Target, an FHA domain containing protein from Lentisphaera: MKGIKKHRVAFLDIKRLDEQVQTYKLKEGDTIIGRTKDNSIQLAFPNISRHHSKISFSNETYSIEDLESTNGTYVNGISIAKCVLHPNDVIEIGDTHLFYYEREELIS

Starting antibody Fv, heavy-chain and light-chain variable domains: VH: QVQLVESGGGVVQPGRSLRLSCAASGFTFSNFAMHWVRQTPDRGLEWVAIILDYRSKQFYADSVKGRFTISRDNYKNTLYLQMNSLRAEDTAVYFCARVLGGEGTPHFMAYWGQGTLVTVSS VL: DIQMTQSPSTLSASVGDRVTITCRASQSIRSRLAWYQQKPGKAPKLLIYKASTLQTGVPSRFSGSGSGTEFTLTISGLQPDDFVTYYCLQGGLRSTFGQGTKVEIK

Co-folded model of the target and the binder:
Amino acid sequence: MKGIKKHRVAFLDIKRLDEQVQTYKLKEGDTIIGRTKDNSIQLAFPNISRHHSKISFSNETYSIEDLESTNGTYVNGISIAKCVLHPNDVIEIGDTHLFYYEREELIS
Amino acid sequence: QVQLVESGGGVVQPGRSLRLSCAASGFTFSNFAMHWVRQTPDRGLEWVAIILDYRSKQFYADSVKGRFTISRDNYKNTLYLQMNSLRAEDTAVYFCARVLGGEGTPHFMAYWGQGTLVTVSS
Amino acid sequence: DIQMTQSPSTLSASVGDRVTITCRASQSIRSRLAWYQQKPGKAPKLLIYKASTLQTGVPSRFSGSGSGTEFTLTISGLQPDDFVTYYCLQGGLRSTFGQGTKVEIK
Repeated sequence: MKGIKKHRVAFLDIKRLDEQVQTYKLKEGDTIIGRTKDNSIQLAFPNISRHHSKISFSNETYSIEDLESTNGTYVNGISIAKCVLHPNDVIEIGDTHLFYYEREELIS
Repeated sequence: QVQLVESGGGVVQPGRSLRLSCAASGFTFSNFAMHWVRQTPDRGLEWVAIILDYRSKQFYADSVKGRFTISRDNYKNTLYLQMNSLRAEDTAVYFCARVLGGEGTPHFMAYWGQGTLVTVSS
Repeated sequence: DIQMTQSPSTLSASVGDRVTITCRASQSIRSRLAWYQQKPGKAPKLLIYKASTLQTGVPSRFSGSGSGTEFTLTISGLQPDDFVTYYCLQGGLRSTFGQGTKVEIK
């Protein structure tokens, strides 16, 4: 008999003041965040660099890296170069908050 | 007009607990992050904790982490600070504060209550 | 956490003087800086946010400048009510106050 398998799927809830939350499901490839349309997540605001931050997946964990942005990438209020993301971490890019969380999904 | 009123301060022995409340009015409470800040004559202002408006995410100063819990009741428009394992150095006036809000204002405290005095003494 | 160092701790001046208070961050905070005034027995009052933006209702004799790690509050033409204490704040999710500067009458 096949056992029931689960895997963790990660999400970002993207929040700006006076805007509705948008949810983005993270993929196992790189997720580039920045001002221009060629990013995986476009944050089209002047205080965000063209390619600002990158979320990558390795060893079953997600990490975020600052791509030498003008205004920096913050995790839980701290400016970072690169760090591992943990459930309930708060990412700041410009005036945008990105709330990192995980869910378990069933696969067969 | 934004109003914040702290209550629950008093004299308490070391190792005991105390719960502070901050009643909010004049704004939509659930839309704003809220802070606790404390002050003593010799150490000045010290940030204590923040609770965000989304997912109620919380951050604490290292001096209180593990002992204090910030929480909010958006139905009652009330902010709380649960203070456990109190120490003499926790003696201070405690203020609640609301963030300014608006673009480019990453959690600046703009509206403050009057403060409530907590004295931790034998 | 980010450390904020204010200087001077105490400043002596006369009515009408121009004074400068400095705040230094242990790492870049970009423009995430606010200045507060506090009168004895009162809650702090926000004067300046985003390093240089004057809060509504604050007199124009108050001004702020700087970015990165060095920030300045300037009071042009001190008034009697200005002889009180001032604090800087780095305004992140984990905020940090400077130690304060008391402005005293000479």

The site spanned target strands bearing Asp13, Val90, Glu92, His97 and Phe99, and nearby loops bearing Tyr74, Asn76 and Asp95. All structures and effects on binding here were computed predictions, and none was measured.

Numbering runs sequentially along each chain. Antibody residues are labelled heavy-chain or light-chain; all others are the target's. Each step modified the template, the best design up to that point.

## Step 1: CDR-H3 and CDR-L3

Heavy-chain histidine 107, hydrogen-bonded to His97, went to tyrosine, and light-chain leucine 93, lying against Asn76, Gly77, Val90 and Glu92, went to valine. Predicted affinity decreased sharply. The tyrosine kept the hydrogen bond, but the shorter valine reached only Asn76, possibly leaving a gap.

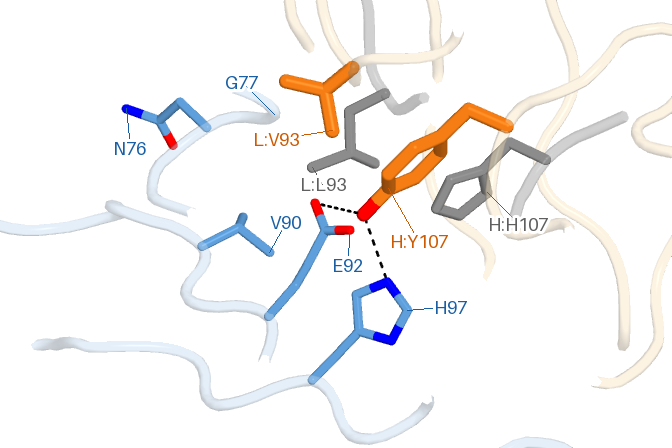
Light-chain leucine 93 to valine and heavy-chain histidine 107 to tyrosine near Val90, Glu92 and His97, with old side chains gray, new ones orange and target residues blue. In every panel, a dashed line is a polar contact in that particular model; a bond that most other predictions lack is treated as absent in the text.

## Step 2: CDR-H2

Heavy-chain leucine 52, which rested on Phe99, was swapped to phenylalanine. This was expected to reduce affinity greatly. The ring met Val90 and His97 instead, suggesting that it could not fit where leucine had sat.

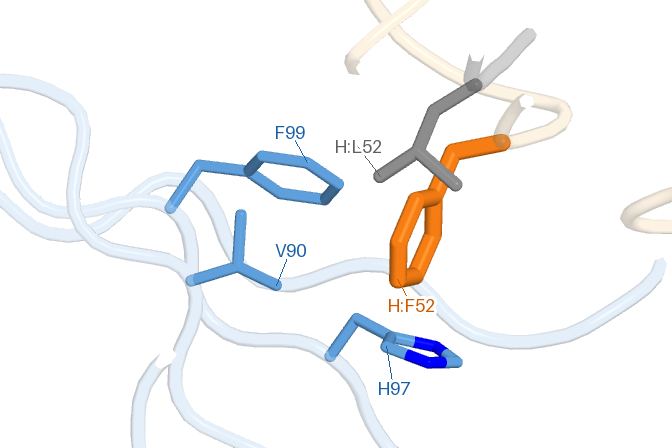
Heavy-chain leucine 52 to phenylalanine, with Val90, His97 and Phe99.

## Step 3: CDR-H2 and CDR-L3

The swaps were heavy-chain leucine 52 to tryptophan at Phe99, heavy-chain phenylalanine 59 to tyrosine at Asn76 and Val90, and light-chain leucine 93 to glycine on the patch from Asn76 to Glu92. Predicted affinity decreased steeply. No reliable pose emerged, although added bulk and a deleted side chain were both plausible causes.

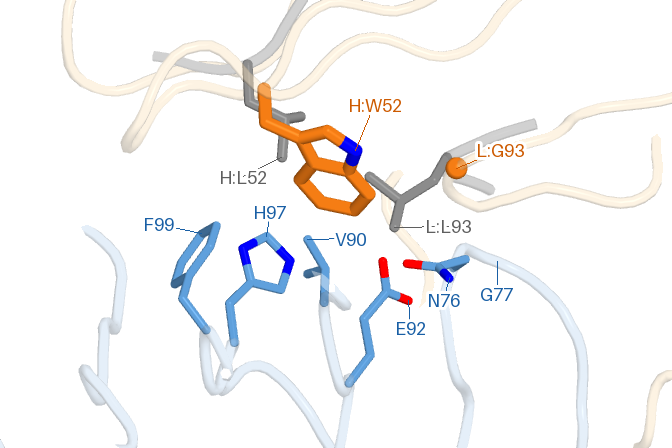
Heavy-chain leucine 52 to tryptophan and light-chain leucine 93 to glycine, near Val90, Glu92 and Phe99.

## Step 4: CDR-H2 and CDR-L1

Heavy-chain phenylalanine 59 to tyrosine, beside Asn76 and Val90, was paired with light-chain arginine 32 to phenylalanine. That arginine had lain against Tyr74 and formed a salt bridge with Glu92. A large decrease in predicted affinity followed. The binding mode was uncertain, but phenylalanine could not have supplied the arginine's charge.

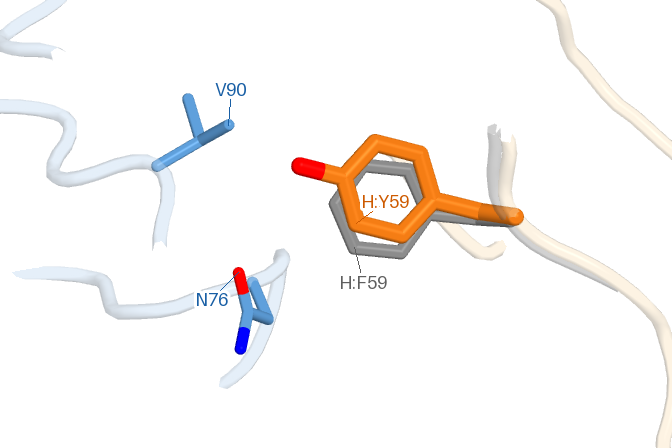
Heavy-chain phenylalanine 59 to tyrosine, overlaid on the template's pose by Asn76 and Val90.

## Step 5: CDR-H1

Heavy-chain alanine 33, which had no stable target contact, went to lysine. Predicted affinity increased, and this became the template. The long side chain reached His97, probably filling unused space. Heavy-chain Glu103 also exchanged an unfavorable approach to Asp95 for a salt bridge with Arg16.

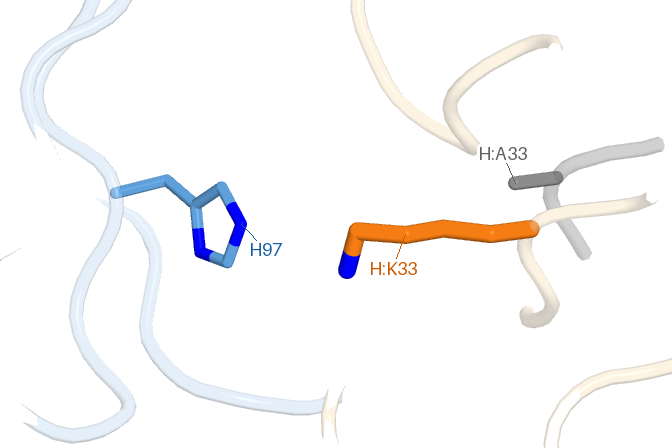
Heavy-chain alanine 33 to lysine, beside His97.

## Step 6: All three heavy-chain loops

Heavy-chain asparagine 31, grazing Asp18, went to serine, and heavy-chain proline 106, grazing Asp95 and His97, went to isoleucine. Heavy-chain tyrosine 54 went to phenylalanine; it had hydrogen-bonded to Asp13 and contacted Asp13, Lys15, Val21 and Phe99.

The combination was expected to enhance affinity, and all three swaps were carried forward. The phenylalanine lost the hydrogen bond but kept the packing and added His97, the isoleucine settled against Asp95, and the serine remained peripheral. Better packing may have outweighed the lost bond, though no swap was tested alone.

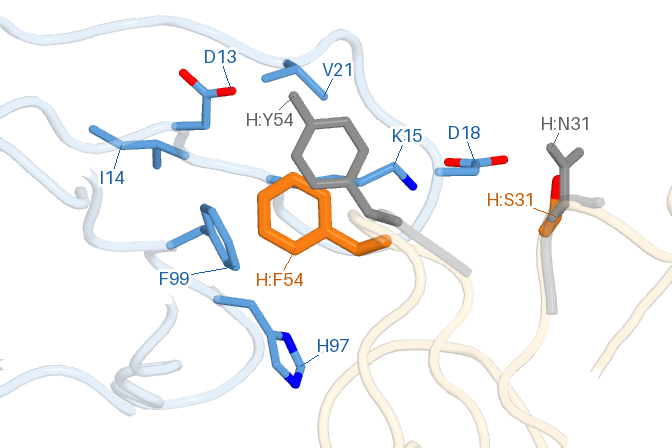
Heavy-chain tyrosine 54 to phenylalanine and asparagine 31 to serine, with Asp13, Lys15, Asp18, His97 and Phe99.

## Step 7: CDR-H2 and CDR-L3

Heavy-chain arginine 55 to phenylalanine replaced a residue that paired with Asp13, touched Phe99 and sat near the like-charged Arg103. Heavy-chain lysine 57 to tyrosine replaced one that bonded to the Asn88 backbone and touched Val90 and Phe99. Light-chain leucine 93, against Gly77 and Glu92, went to lysine. Predicted affinity decreased greatly, and without a dependable pose the cause stayed unresolved.

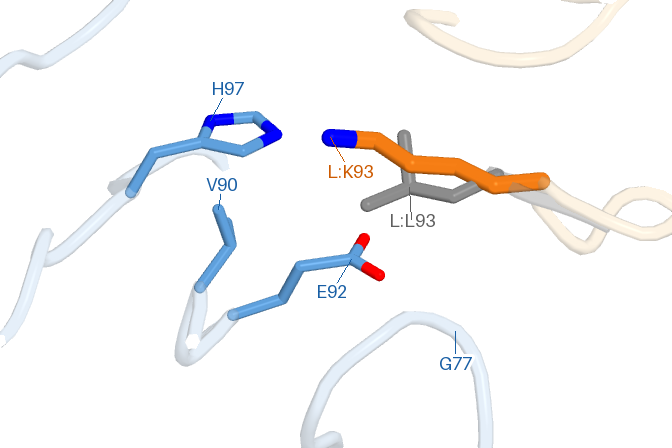
Light-chain leucine 93 to lysine, overlaid on the template's pose near Gly77, Val90 and Glu92.

## Step 8: CDR-H3

Heavy-chain glutamate 103, salt-bridged to Arg16, went to arginine, and heavy-chain histidine 107, now hydrogen-bonded to Glu92, went to isoleucine. The pair was expected to reduce affinity. The arginine only brushed Leu17, Pro46 and Asp95, and the isoleucine only brushed Glu92. Losing two polar interactions probably accounted for the result.

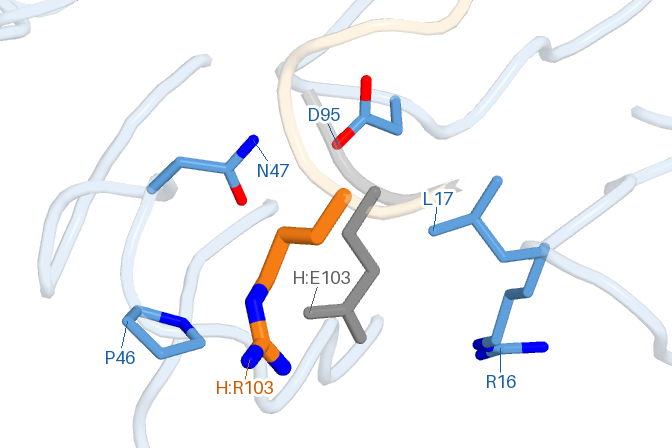
Heavy-chain glutamate 103 to arginine, with Arg16, Leu17, Pro46 and Asp95.

## Step 9: CDR-H3

Heavy-chain glycine 104, whose backbone bonded to Asp95, went to glutamate, while heavy-chain histidine 107, the partner of Glu92, went to asparagine. Predicted affinity decreased markedly. The complex could not be placed with confidence; an acid beside Asp95 might have been repelled, and the shorter asparagine might have missed Glu92.

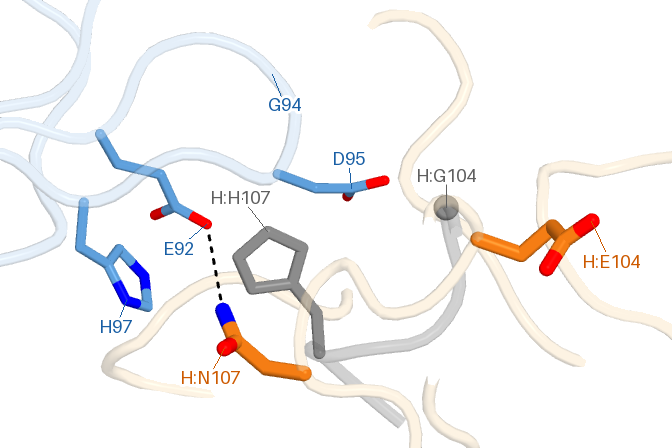
Heavy-chain glycine 104 to glutamate and histidine 107 to asparagine, near Glu92, Asp95 and His97.

## Step 10: CDR-H2 and CDR-L3

Heavy-chain lysine 57, bonded to the Asn88 backbone, went to leucine, and light-chain leucine 93, against Gly77 and Glu92, went to glutamate. These swaps were expected to reduce affinity substantially. The new leucine kept the packing on Val90 and Phe99 but lost the hydrogen bond. The glutamate bonded to His97 yet sat close to Glu92, where repulsion probably added to the cost.

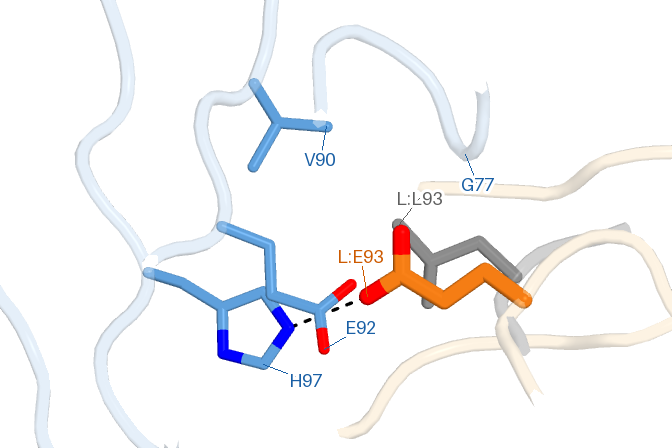
Light-chain leucine 93 to glutamate, with Gly77, Val90, Glu92 and His97.

## Step 11: CDR-L1 and CDR-L3

Light-chain arginine 30, which bonded to Ser79 and the Thr70 backbone and lay along Asn71 and Gly72, went to asparagine. Light-chain arginine 32 went to serine at Tyr74 and Glu92, and light-chain leucine 93 to phenylalanine at Gly77 and Glu92.

Predicted affinity decreased heavily. The pose shifted, with both shortened residues bonding to Ser79 and the phenylalanine covering Asn76, Gly77, Val90 and Glu92. These contacts apparently could not replace the arginines' longer reach.

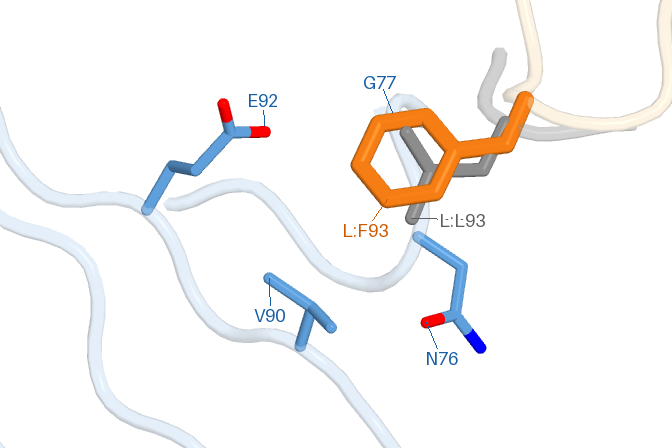
Light-chain leucine 93 to phenylalanine near Asn76, Gly77, Val90 and Glu92, with the old binder overlaid on the new pose.

## Step 12: CDR-H2

Heavy-chain phenylalanine 59, resting on Asn76, went to tryptophan. Predicted affinity decreased. The larger ring added Val90, so local contacts did not explain the result, but the salt bridge from heavy-chain Glu103 to Arg16 disappeared, perhaps through a small rearrangement.

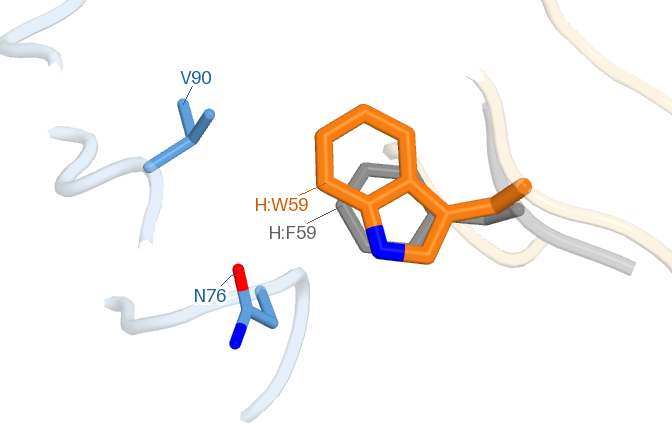
Heavy-chain phenylalanine 59 to tryptophan, beside Asn76 and Val90.

## Step 13: CDR-H2 and CDR-H3

Heavy-chain aspartate 53, salt-bridged to Lys15, went to tryptophan, as did heavy-chain phenylalanine 54, which spanned Asp13, Lys15, Val21, His97 and Phe99. Heavy-chain glycine 102, skimming Leu17 and Asp95, went to asparagine.

The set was expected to reduce affinity severely. The first tryptophan traded the salt bridge for packing on Lys15 and Leu17, the second lost Val21, and the asparagine made little contact. Adjacent bulky rings may have crowded the loop.

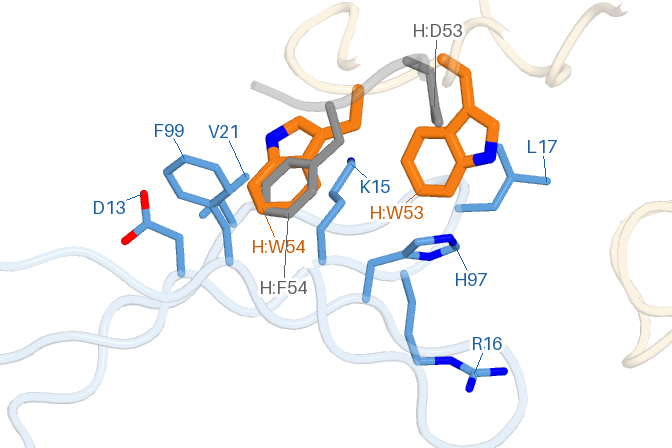
Heavy-chain aspartate 53 and phenylalanine 54 to tryptophan, with Lys15, Leu17, Val21 and Phe99.

## Step 14: CDR-H2 and CDR-L1

Heavy-chain arginine 55, paired with Asp13 and touching Phe99 but close to Arg103, went to proline. Light-chain isoleucine 29, with no lasting target contact, went to asparagine. Predicted affinity increased, and both swaps entered the template.

The proline nestled against Val90 and Phe99, giving up the salt bridge but removing the like-charge approach. The asparagine lay against Tyr74 and Ile78 and bonded to the backbones of Gly77 and Ser79, while light-chain Arg30 gained a salt bridge with Asp66. Either swap could have driven the gain.

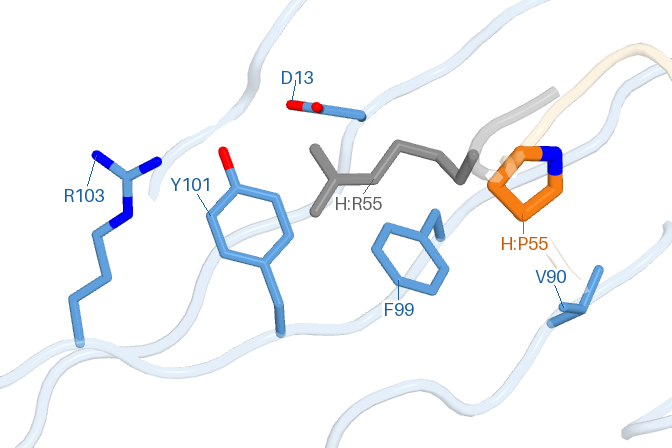
Heavy-chain arginine 55 to proline, with Asp13, Val90, Phe99 and Arg103.

## Step 15: CDR-H2, CDR-H3 and CDR-L1

Heavy-chain phenylalanine 59, on Asn76, and heavy-chain glycine 102, near Leu17 and Asp95, each went to proline. Light-chain arginine 30, which engaged Asp66, Thr70 to Gly72 and Ser79, went to asparagine. The decrease in predicted affinity was large. No trustworthy pose resulted; the prolines may have distorted the backbone, or the arginine's network may have been missed.

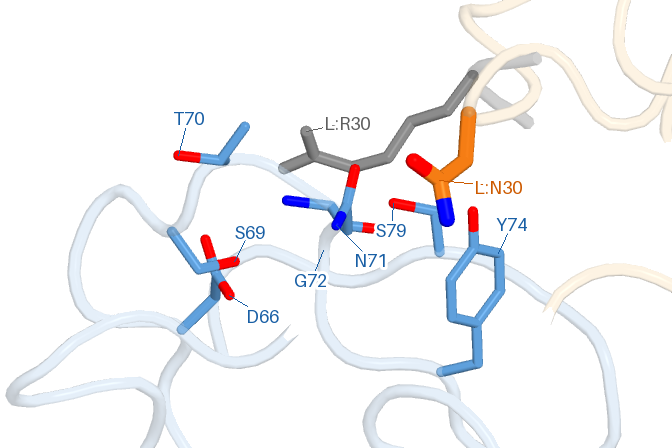
Light-chain arginine 30 to asparagine, overlaid on the template's pose near Asp66, Thr70, Asn71 and Ser79.

## Step 16: CDR-H1

Heavy-chain lysine 33, which both touched and hydrogen-bonded to His97, went to arginine. The swap was expected to reduce affinity. The bond survived, but the packing was lost, as was that of heavy-chain Leu52 on Val90. With charge unchanged, the broader tip probably fitted less well.

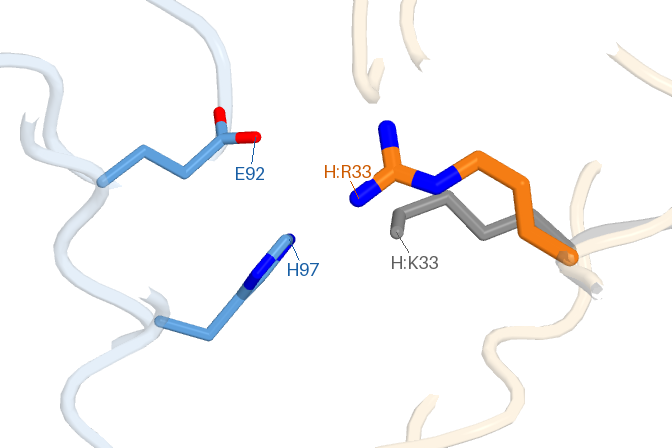
Heavy-chain lysine 33 to arginine, with Glu92 and His97.

## Step 17: CDR-L1

Light-chain arginine 32, against Tyr74 and salt-bridged to Glu92, went to valine. Predicted affinity decreased sharply. Valine held no stable contact, suggesting that the position needed length and positive charge, consistent with steps 4 and 11.

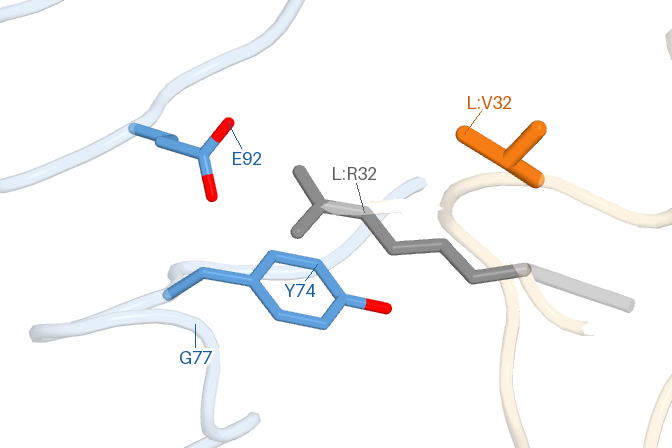
Light-chain arginine 32 to valine, with Tyr74, Gly77 and Glu92.

## Step 18: CDR-L1

Light-chain serine 28, just brushing Ser79, went to lysine. Predicted affinity was essentially unchanged, and the template was retained. The lysine found no steady partner, probably because it lay at the rim of the interface.

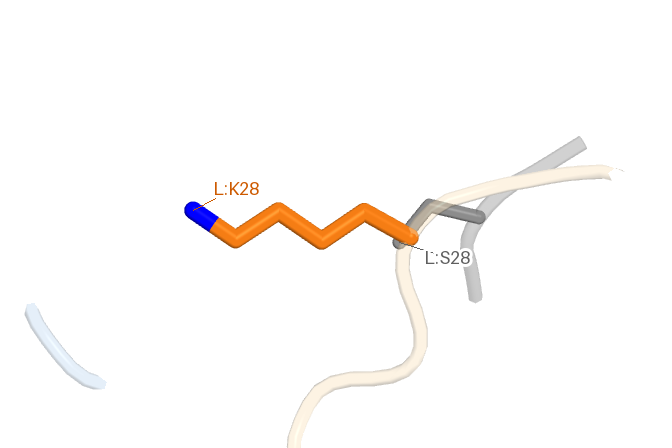
Light-chain serine 28 to lysine, with no target residue near enough to draw.

## The resulting design

The best design came from step 14, with a confidently modelled interface and predicted affinity far above the start. It carried heavy-chain Ser31, Lys33, Phe54, Pro55 and Ile106, and light-chain Asn29.

Its sequence: VH: QVQLVESGGGVVQPGRSLRLSCAASGFTFSSFKMHWVRQTPDRGLEWVAIILDFPSKQFYADSVKGRFTISRDNYKNTLYLQMNSLRAEDTAVYFCARVLGGEGTIHFMAYWGQGTLVTVSS VL: DIQMTQSPSTLSASVGDRVTITCRASQSNRSRLAWYQQKPGKAPKLLIYKASTLQTGVPSRFSGSGSGTEFTLTISGLQPDDFVTYYCLQGGLRSTFGQGTKVEIK

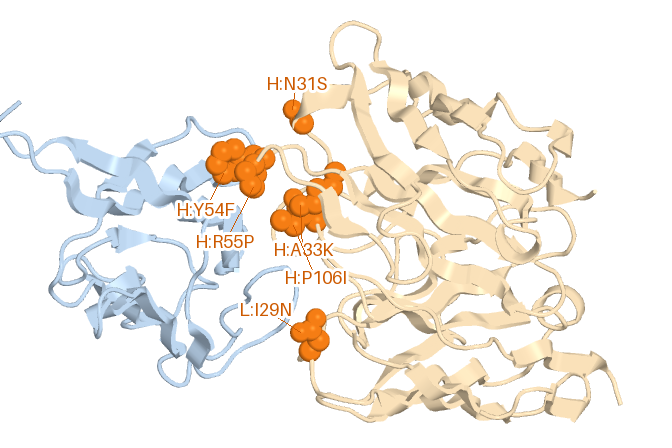
The whole final complex, with the target pale blue, the binder pale orange and side chains that differ from the start as orange spheres.

## What the predictions favored

On the strands, the predictions favored closely fitted nonpolar side chains over Val21, Val90 and Phe99, supplied by heavy-chain Leu52, Phe54 and Pro55, and the slender heavy-chain Lys33 against His97. Light-chain Leu93 covered Asn76, Gly77, Val90 and Glu92. Every design that replaced it had much lower predicted affinity, though all carried other swaps too.

Around that core, they favored long cations and hydrogen-bonding groups. The clearest case was light-chain Arg32 at Tyr74 and Glu92. With less direct support, they favored light-chain Arg30 at Asp66 and the Thr70 loop, light-chain Asn29 at the Gly77 and Ser79 backbones, and heavy-chain Lys57 at the Asn88 backbone. Heavy-chain Glu103, Gly104 and His107 served Arg16, Asp95 and Glu92, respectively.

The predictions disfavored larger side chains at heavy-chain positions 52 and 59, arginine at heavy-chain 33, and loss of light-chain Arg32. Combined swaps also cautioned against acids beside Glu92 or Asp95 and paired tryptophans at heavy-chain 53 and 54. Polar bonds to Asp13, by contrast, appeared dispensable when other contacts improved.